# Designing a minibinder against a CBS domain-containing protein

The target is a CBS domain-containing protein. Its binding site is mostly helical, with a run of leucine, isoleucine and valine side chains bordered by polar and charged residues, some on strands and loops.

Target sequence: MLVRHVMNRKVVTAKLNTTLREAAAVMSKLNIGSLIIVEDEKISGIITSTDILKAIANGKDVETTLVEEIMSKPVIAIDPDKKVEDAVNIMLEHKIKKLPVVEEDKLIGIITASDIIAIEPKLIENIASLISLKLPGYKGG

The binder has 66 residues and three helices.

Starting sequence: SEEEIFERIFTIFKLILLVFGMEPEPIADKVRKMVENNPELRKIFIEEMKKMIEFVKKNKDYFDND

Every structure and binding effect described here is predicted by computation, not measured. Each mutant is made from the best design so far and compared with it, and its mutations carry forward only if it takes that design's place. Mutated residues always belong to the binder.

## The binder's C-terminal end

Q: What does Asp64 to Lys do, near the end of helix 3?

A: Predicted binding is far weaker. Asp64 hydrogen-bonds to target Thr112 and Ser114, despite the nearby negative charge of target Asp115. Lysine forms a salt bridge with that aspartate and keeps a backbone hydrogen bond to target Lys98, but loses the bonds to the threonine and serine. These probably matter more than matching the charge.

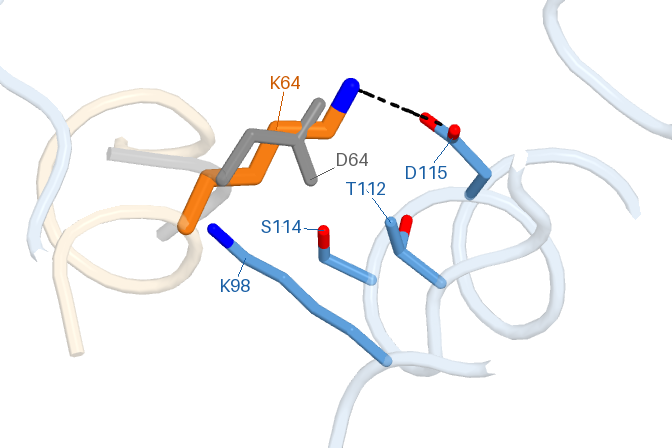
Asp64 to Lys, with the old side chain gray, the new one orange, and target Lys98, Thr112, Ser114 and Asp115 blue. Here and below, any dashes link polar atoms that lie close in one sampled model; only those that persist from model to model count as bonds in the text.

Q: How does Asp64 to Val fare together with Asn65 to Asp?

A: The modelled interface deteriorates. Val64 makes no lasting contact. Asp65 gains a salt bridge to target Lys98 but gives up the contact with target Asn31 and the backbone hydrogen bond to target Gly33. Losing Asp64's hydrogen bonds is again a plausible cause, though either mutation could contribute.

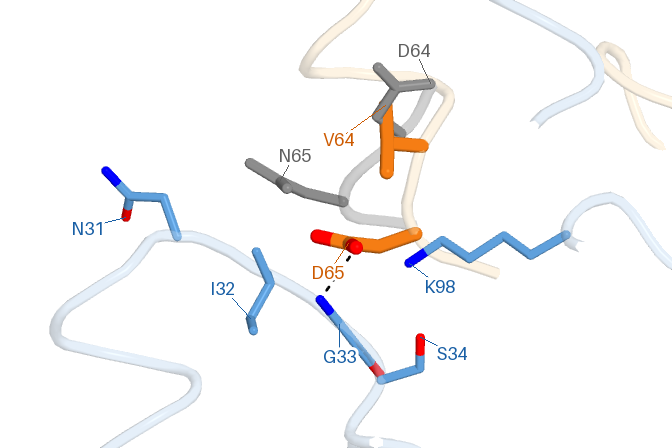
Asp64 to Val and Asn65 to Asp near target Asn31, Ile32, Gly33 and Lys98, with the old binder overlaid on the new pose.

## The nonpolar helical surface

Q: What happens with Ile9 to Ala, in helix 1?

A: Predicted binding is about the same, so the starting design stays. Ile9 rests against target Leu123 and Ile127, whereas alanine has no stable contact. That packing appears dispensable.

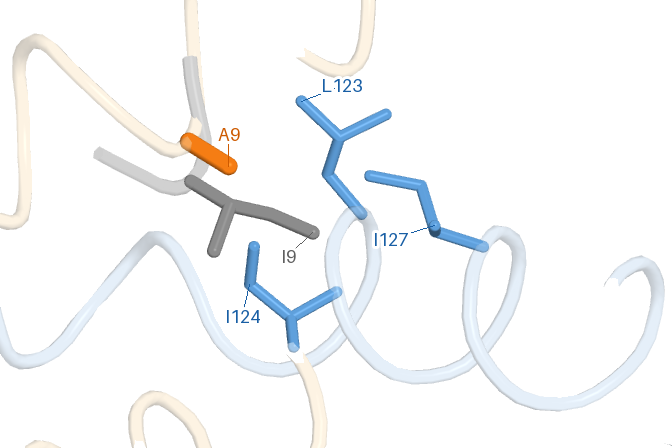
Ile9 to Ala beside target Leu123, Ile124 and Ile127.

Q: What about Ile9 to Met, paired with Met49 to Val in helix 3?

A: This is a much poorer predicted binder. Neither new residue holds a contact, so Ile9's packing and Met49's glancing touch on target Ile124 both go. Binder Ile46 and Ile53 also lose target Ile131 and Ile124, respectively. This suggests a wider disturbance that cannot be assigned to one mutation.

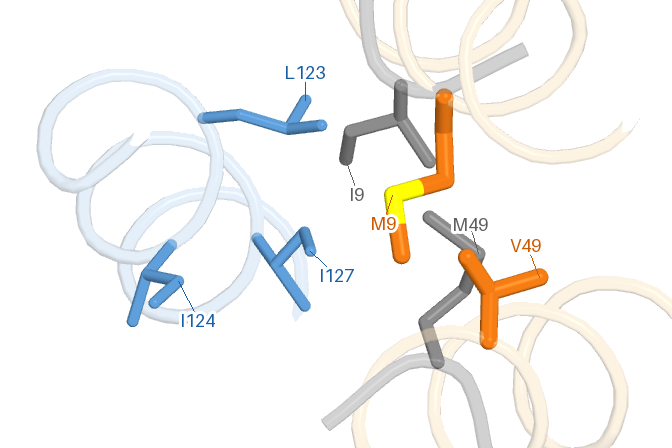
Ile9 to Met and Met49 to Val, with target Leu123, Ile124 and Ile127.

Q: How does Ile46 to Tyr, in helix 3, affect the design?

A: Predicted binding is stronger, and this becomes the best design so far. Tyrosine keeps isoleucine's contacts with target Ile127 and Ile131 and adds target Leu130, which binder Glu2 now meets too. The broad aromatic ring probably covers more of this nonpolar surface.

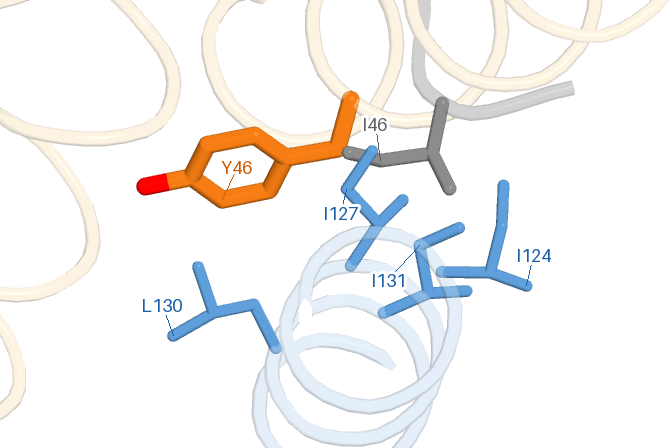
Ile46 to Tyr beside target Ile124, Ile127, Leu130 and Ile131.

Q: With Tyr46 in place, what does Ile16 to Val do in helix 1?

A: The two designs are about level by the score, and Ile16 stays. Both side chains lie against target Ile117, so the smaller branched residue seems sufficient.

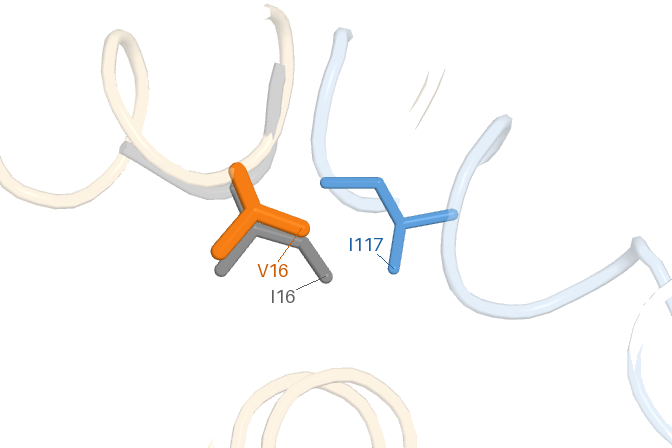
Ile16 to Val next to target Ile117.

## The polar rim and its nonpolar neighbours

Q: What follows from Glu23 to Phe, in a loop, plus Lys60 to Arg, in helix 3?

A: The modelled interface deteriorates sharply. Phenylalanine loses Glu23's salt bridge to target Lys95 and finds no steady partner. Arginine preserves Lys60's contacts, including the bridge to target Asp115, and adds target Ala118. The lost charge pair is the likelier cause, although it is not tested alone.

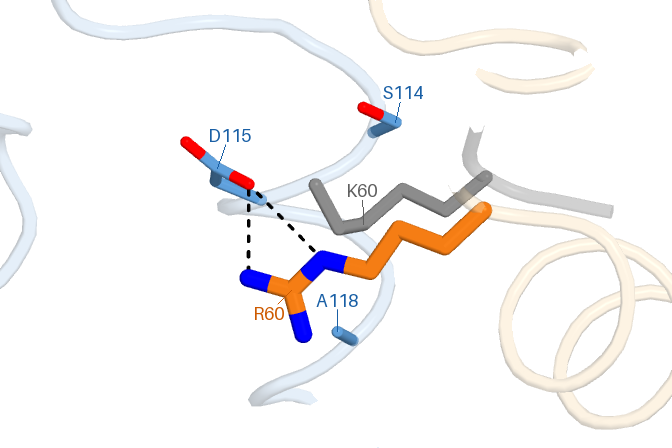
Lys60 to Arg with target Ser114, Asp115 and Ala118.

Q: How do Glu2 to Ile and Ile9 to Val fare together in helix 1?

A: Predicted binding hardly changes, and neither is kept. Position 2 loses its contact with target Leu130 and its salt bridge to target Lys134. Val9 retains target Ile127 but not Leu123. The bridge may be worth little, as is common for charge pairs exposed to water.

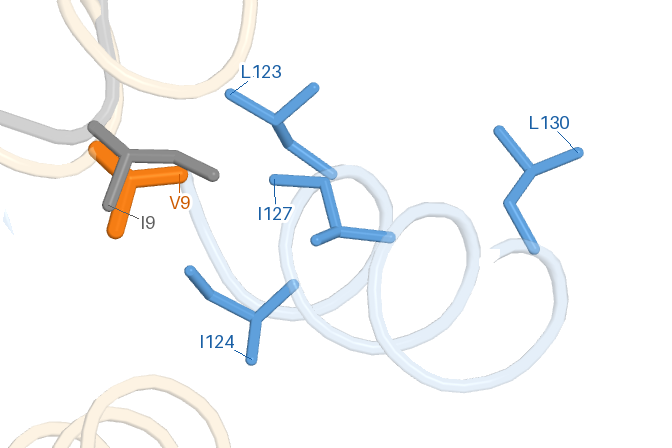
Ile9 to Val beside target Leu123, Ile124, Ile127 and Leu130.

Q: What is the effect of Ile9 to Ser?

A: The mutant is inferior by the score. Serine only grazes target Leu123 and Ile127, where isoleucine packs. Since alanine loses that packing without penalty, the cost may come from placing a hydroxyl beside nonpolar residues, or from serine's lower tendency to form a helix.

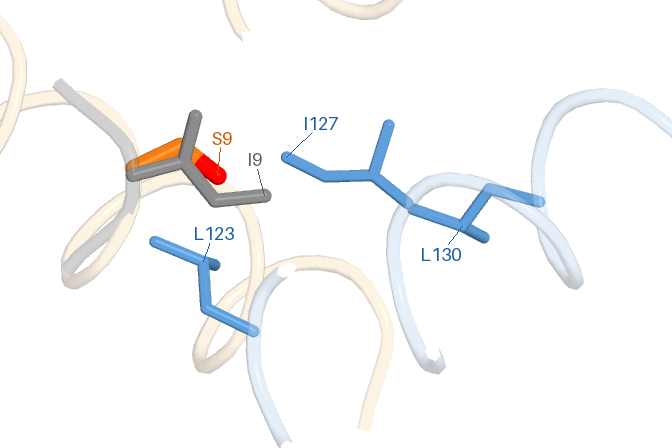
Ile9 to Ser with target Leu123, Ile127 and Leu130.

Q: What happens when Leu18 to Tyr, in helix 1, accompanies Asn65 to Leu?

A: Predicted binding is much weaker. Leu18 lies against target Met91, Lys95 and Lys97. Tyrosine trades the methionine for target Leu92 and Ile96 and hydrogen-bonds to the backbone of target Lys95 and Ile96. Position 65, already loosely engaged, now brushes only target Asn31. The binder shifts, and its Glu2 and Ile5 lose target Leu130. The shift may outweigh the new bonds, but neither mutation can be singled out.

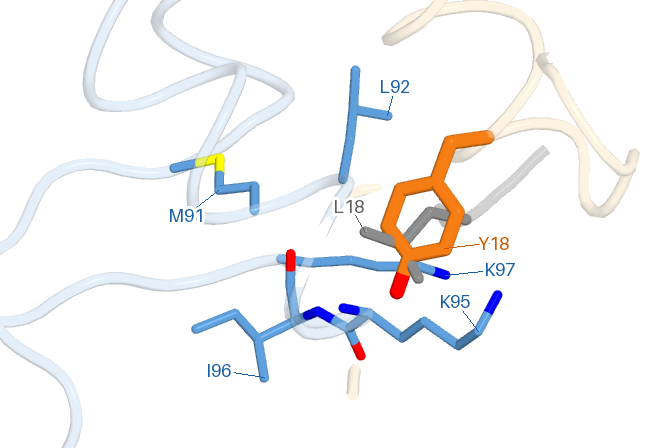
Leu18 to Tyr among target Met91, Leu92, Lys95, Ile96 and Lys97.

Q: And Ile9 to Val combined with Asn65 to Ser?

A: This is a comparable predicted binder, and it is not adopted. Valine maintains the contacts with target Leu123 and Ile127. Serine settles against target Asn31 and makes a backbone hydrogen bond with target Gly33, both of which asparagine only skims. The closer fit brings no evident net benefit.

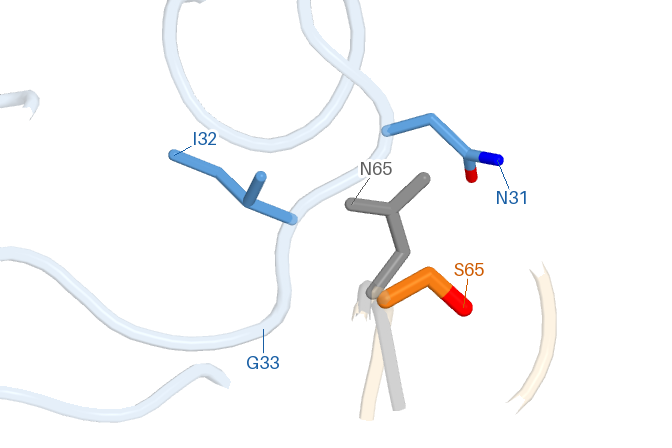
Asn65 to Ser beside target Asn31, Ile32 and Gly33.

Q: What does Lys60 to Gln do?

A: The modelled interface holds about steady, and Lys60 stays. Glutamine still touches target Ser114 and replaces the salt bridge to target Asp115 with a hydrogen bond, apparently an adequate substitute. Binder Glu2 also loses its bridge to target Lys134.

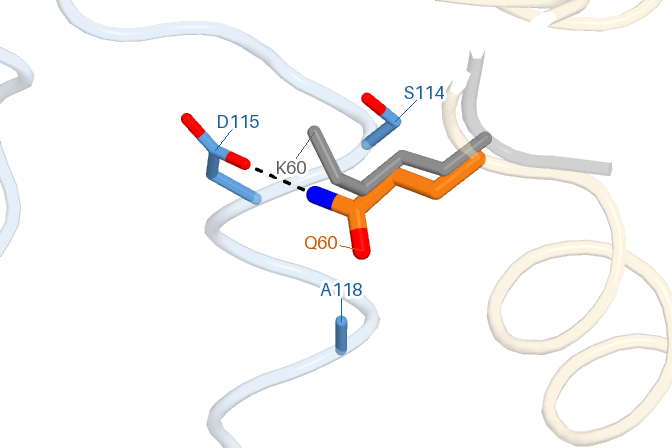
Lys60 to Gln near target Ser114, Asp115 and Ala118.

Q: How does Lys50 to Gln, in helix 3, fare with Asp66 to Gln at the C-terminus?

A: The modelled interface improves, and both mutations join Tyr46 in the best design so far. Lys50 only brushes target Ile124 and Ile127, while Gln50 packs against the latter. Gln66 gives up a salt bridge to target Lys97, and binder Asp64 gains packing with target Thr112. An uncharged residue at position 50 plausibly suits the nonpolar surroundings, but the credit belongs to the pair.

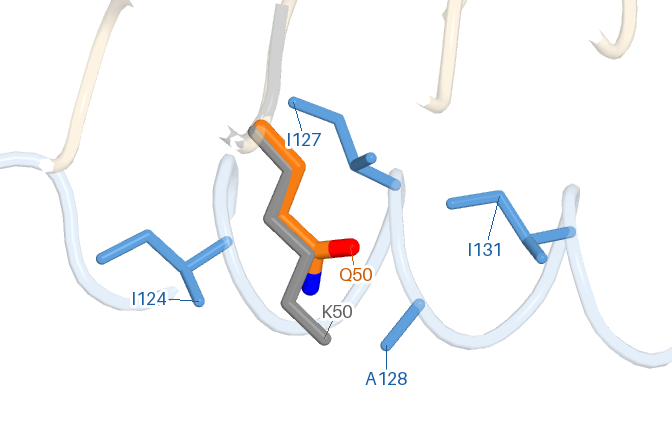
Lys50 to Gln with target Ile124, Ile127, Ala128 and Ile131.

## The contact face of helix 1

Q: On this background, what comes of Val19 to Thr?

A: Predicted binding is essentially unchanged, and Val19 remains. Valine sits against target Ala113, while threonine lightly touches that residue and target Lys97 and Ile117. Its similar branched shape may explain why the added hydroxyl is tolerated.

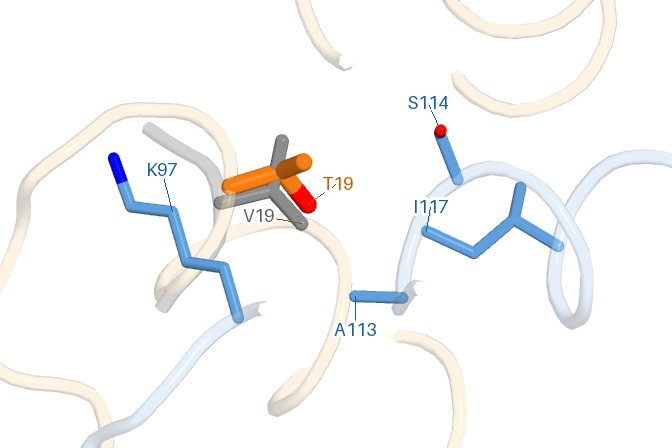
Val19 to Thr near target Lys97, Ala113, Ser114 and Ile117.

Q: What does Ile9 to Ser do now that the binder carries Gln50 and Gln66?

A: It again gives a poorer predicted binder. Packing with target Leu123 and Ile127 fades to a light touch. Contacts gained elsewhere, such as binder Tyr46 with target Ile127, do not compensate. The repeat supports the inference that serine is ill suited to this position.

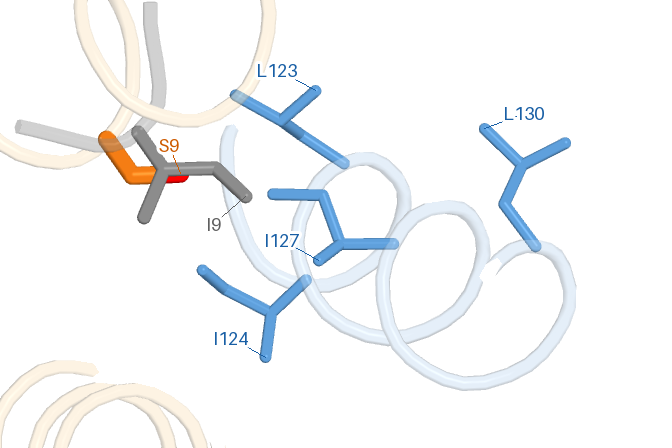
Ile9 to Ser beside target Leu123, Ile124, Ile127 and Leu130.

Q: How does the design respond to Leu15 to Phe?

A: The mutant is far inferior by the score. Leu15 nestles among target Val88, Met91, Ala113, Ile116 and Ile117. Phenylalanine keeps them all and adds target Leu92, so the local contacts do not explain the drop. Binder Ile5, Pro24 and Asp64 each lose packing, hinting that the ring is too bulky to let the binder seat properly.

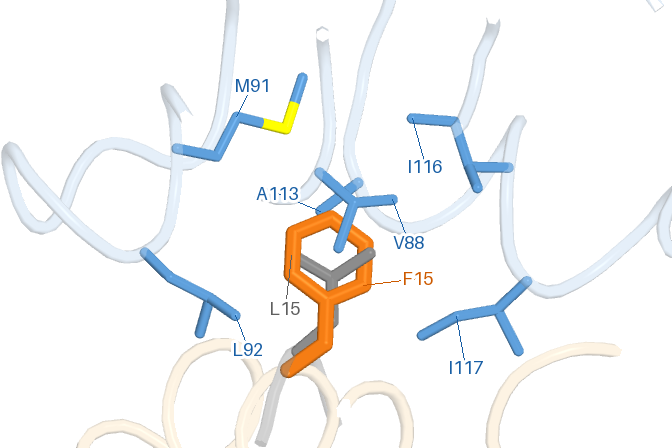
Leu15 to Phe among target Val88, Met91, Leu92, Ala113, Ile116 and Ile117.

Q: What does Ile9 to Met do on its own?

A: Predicted binding is weaker. Methionine leaves target Leu123 and Ile127 and only grazes target Ile124. Nearby contacts rearrange, with some gains, but binder Ile12 loses target Leu123 and binder Tyr46 loses target Leu130. Because alanine and valine are tolerated, the long, flexible chain may be disturbing its neighbours.

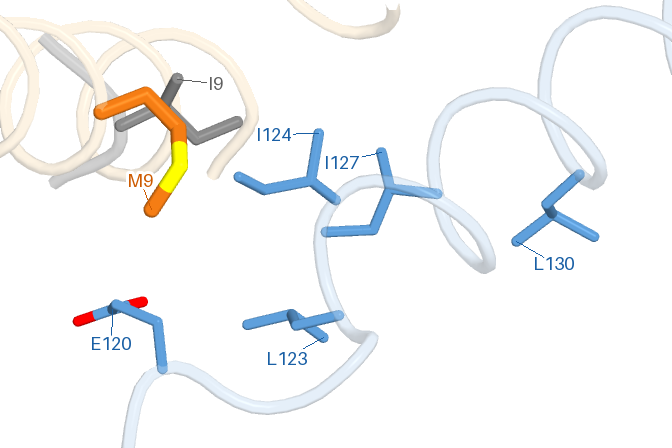
Ile9 to Met with target Glu120, Leu123, Ile124, Ile127 and Leu130.

## Charged residues in the loop and helix 3

Q: What results from Glu23 to Gln together with Lys60 to Asn?

A: The modelled interface deteriorates. Gln23 loses the salt bridge to target Lys95, and Asn60 exchanges the bridge to target Asp115 for hydrogen bonds with target Ser114 and Asp115. Since position 60 tolerates neutral glutamine, suspicion falls on position 23, though the shorter asparagine could contribute.

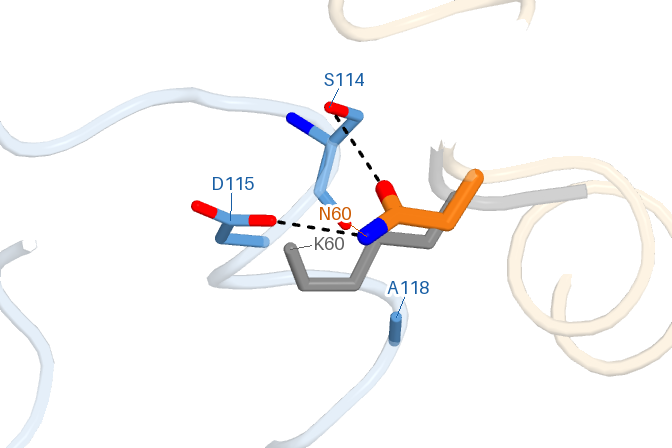
Lys60 to Asn beside target Ser114, Asp115 and Ala118.

Q: What is the effect of Lys57 to Ala, in helix 3?

A: Predicted binding stays about the same, and Lys57 is retained. Both residues touch target Ala118, suggesting that lysine's length and charge add little here.

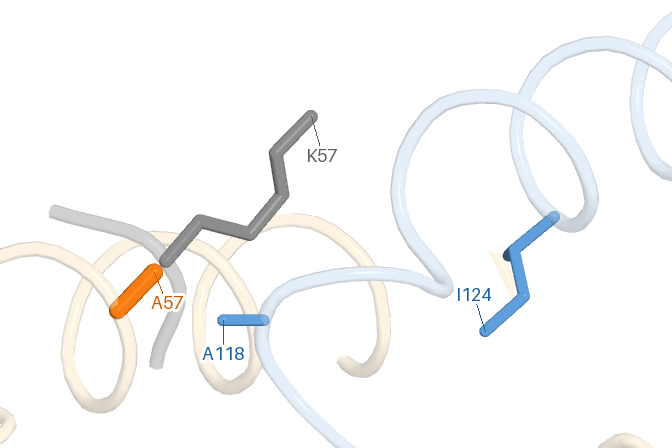
Lys57 to Ala with target Ala118 and Ile124.

## The interface as a whole

The best design overall carries Ile46 to Tyr, Lys50 to Gln and Asp66 to Gln. It is a better predicted binder than the starting design, and its interface is modelled with confidence.

Final sequence: SEEEIFERIFTIFKLILLVFGMEPEPIADKVRKMVENNPELRKIFYEEMQKMIEFVKKNKDYFDNQ

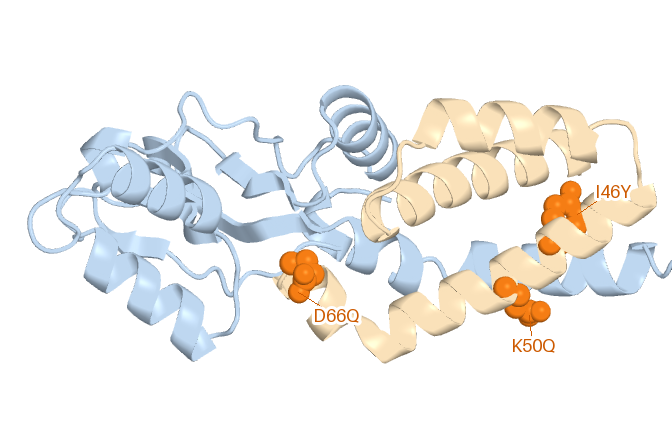
The final complex, with the target pale blue, the binder pale orange, and side chains that differ from the start as orange spheres.

The predictions favor a nonpolar centre with carefully sized side chains. Binder position 15 prefers leucine to phenylalanine in the patch around target Met91 and Ile116, while position 46 benefits from tyrosine against target Leu130 and Ile131. Position 9 accepts isoleucine, valine or alanine, and position 16 either isoleucine or valine. Glutamines at positions 50 and 66 are favored as a pair.

At the rim, the predictions favor binder Asp64 for its hydrogen bonds to target Thr112 and Ser114, and probably binder Glu23 for its salt bridge to target Lys95. There is more freedom at binder positions 19, 57 and 60, which tolerate threonine, alanine and glutamine, respectively.

The predictions argue against serine or methionine at binder position 9, phenylalanine at 15 and lysine at 64. On the less certain evidence of paired mutations, they also discourage tyrosine at 18, valine at 64 and removing the negative charge at 23.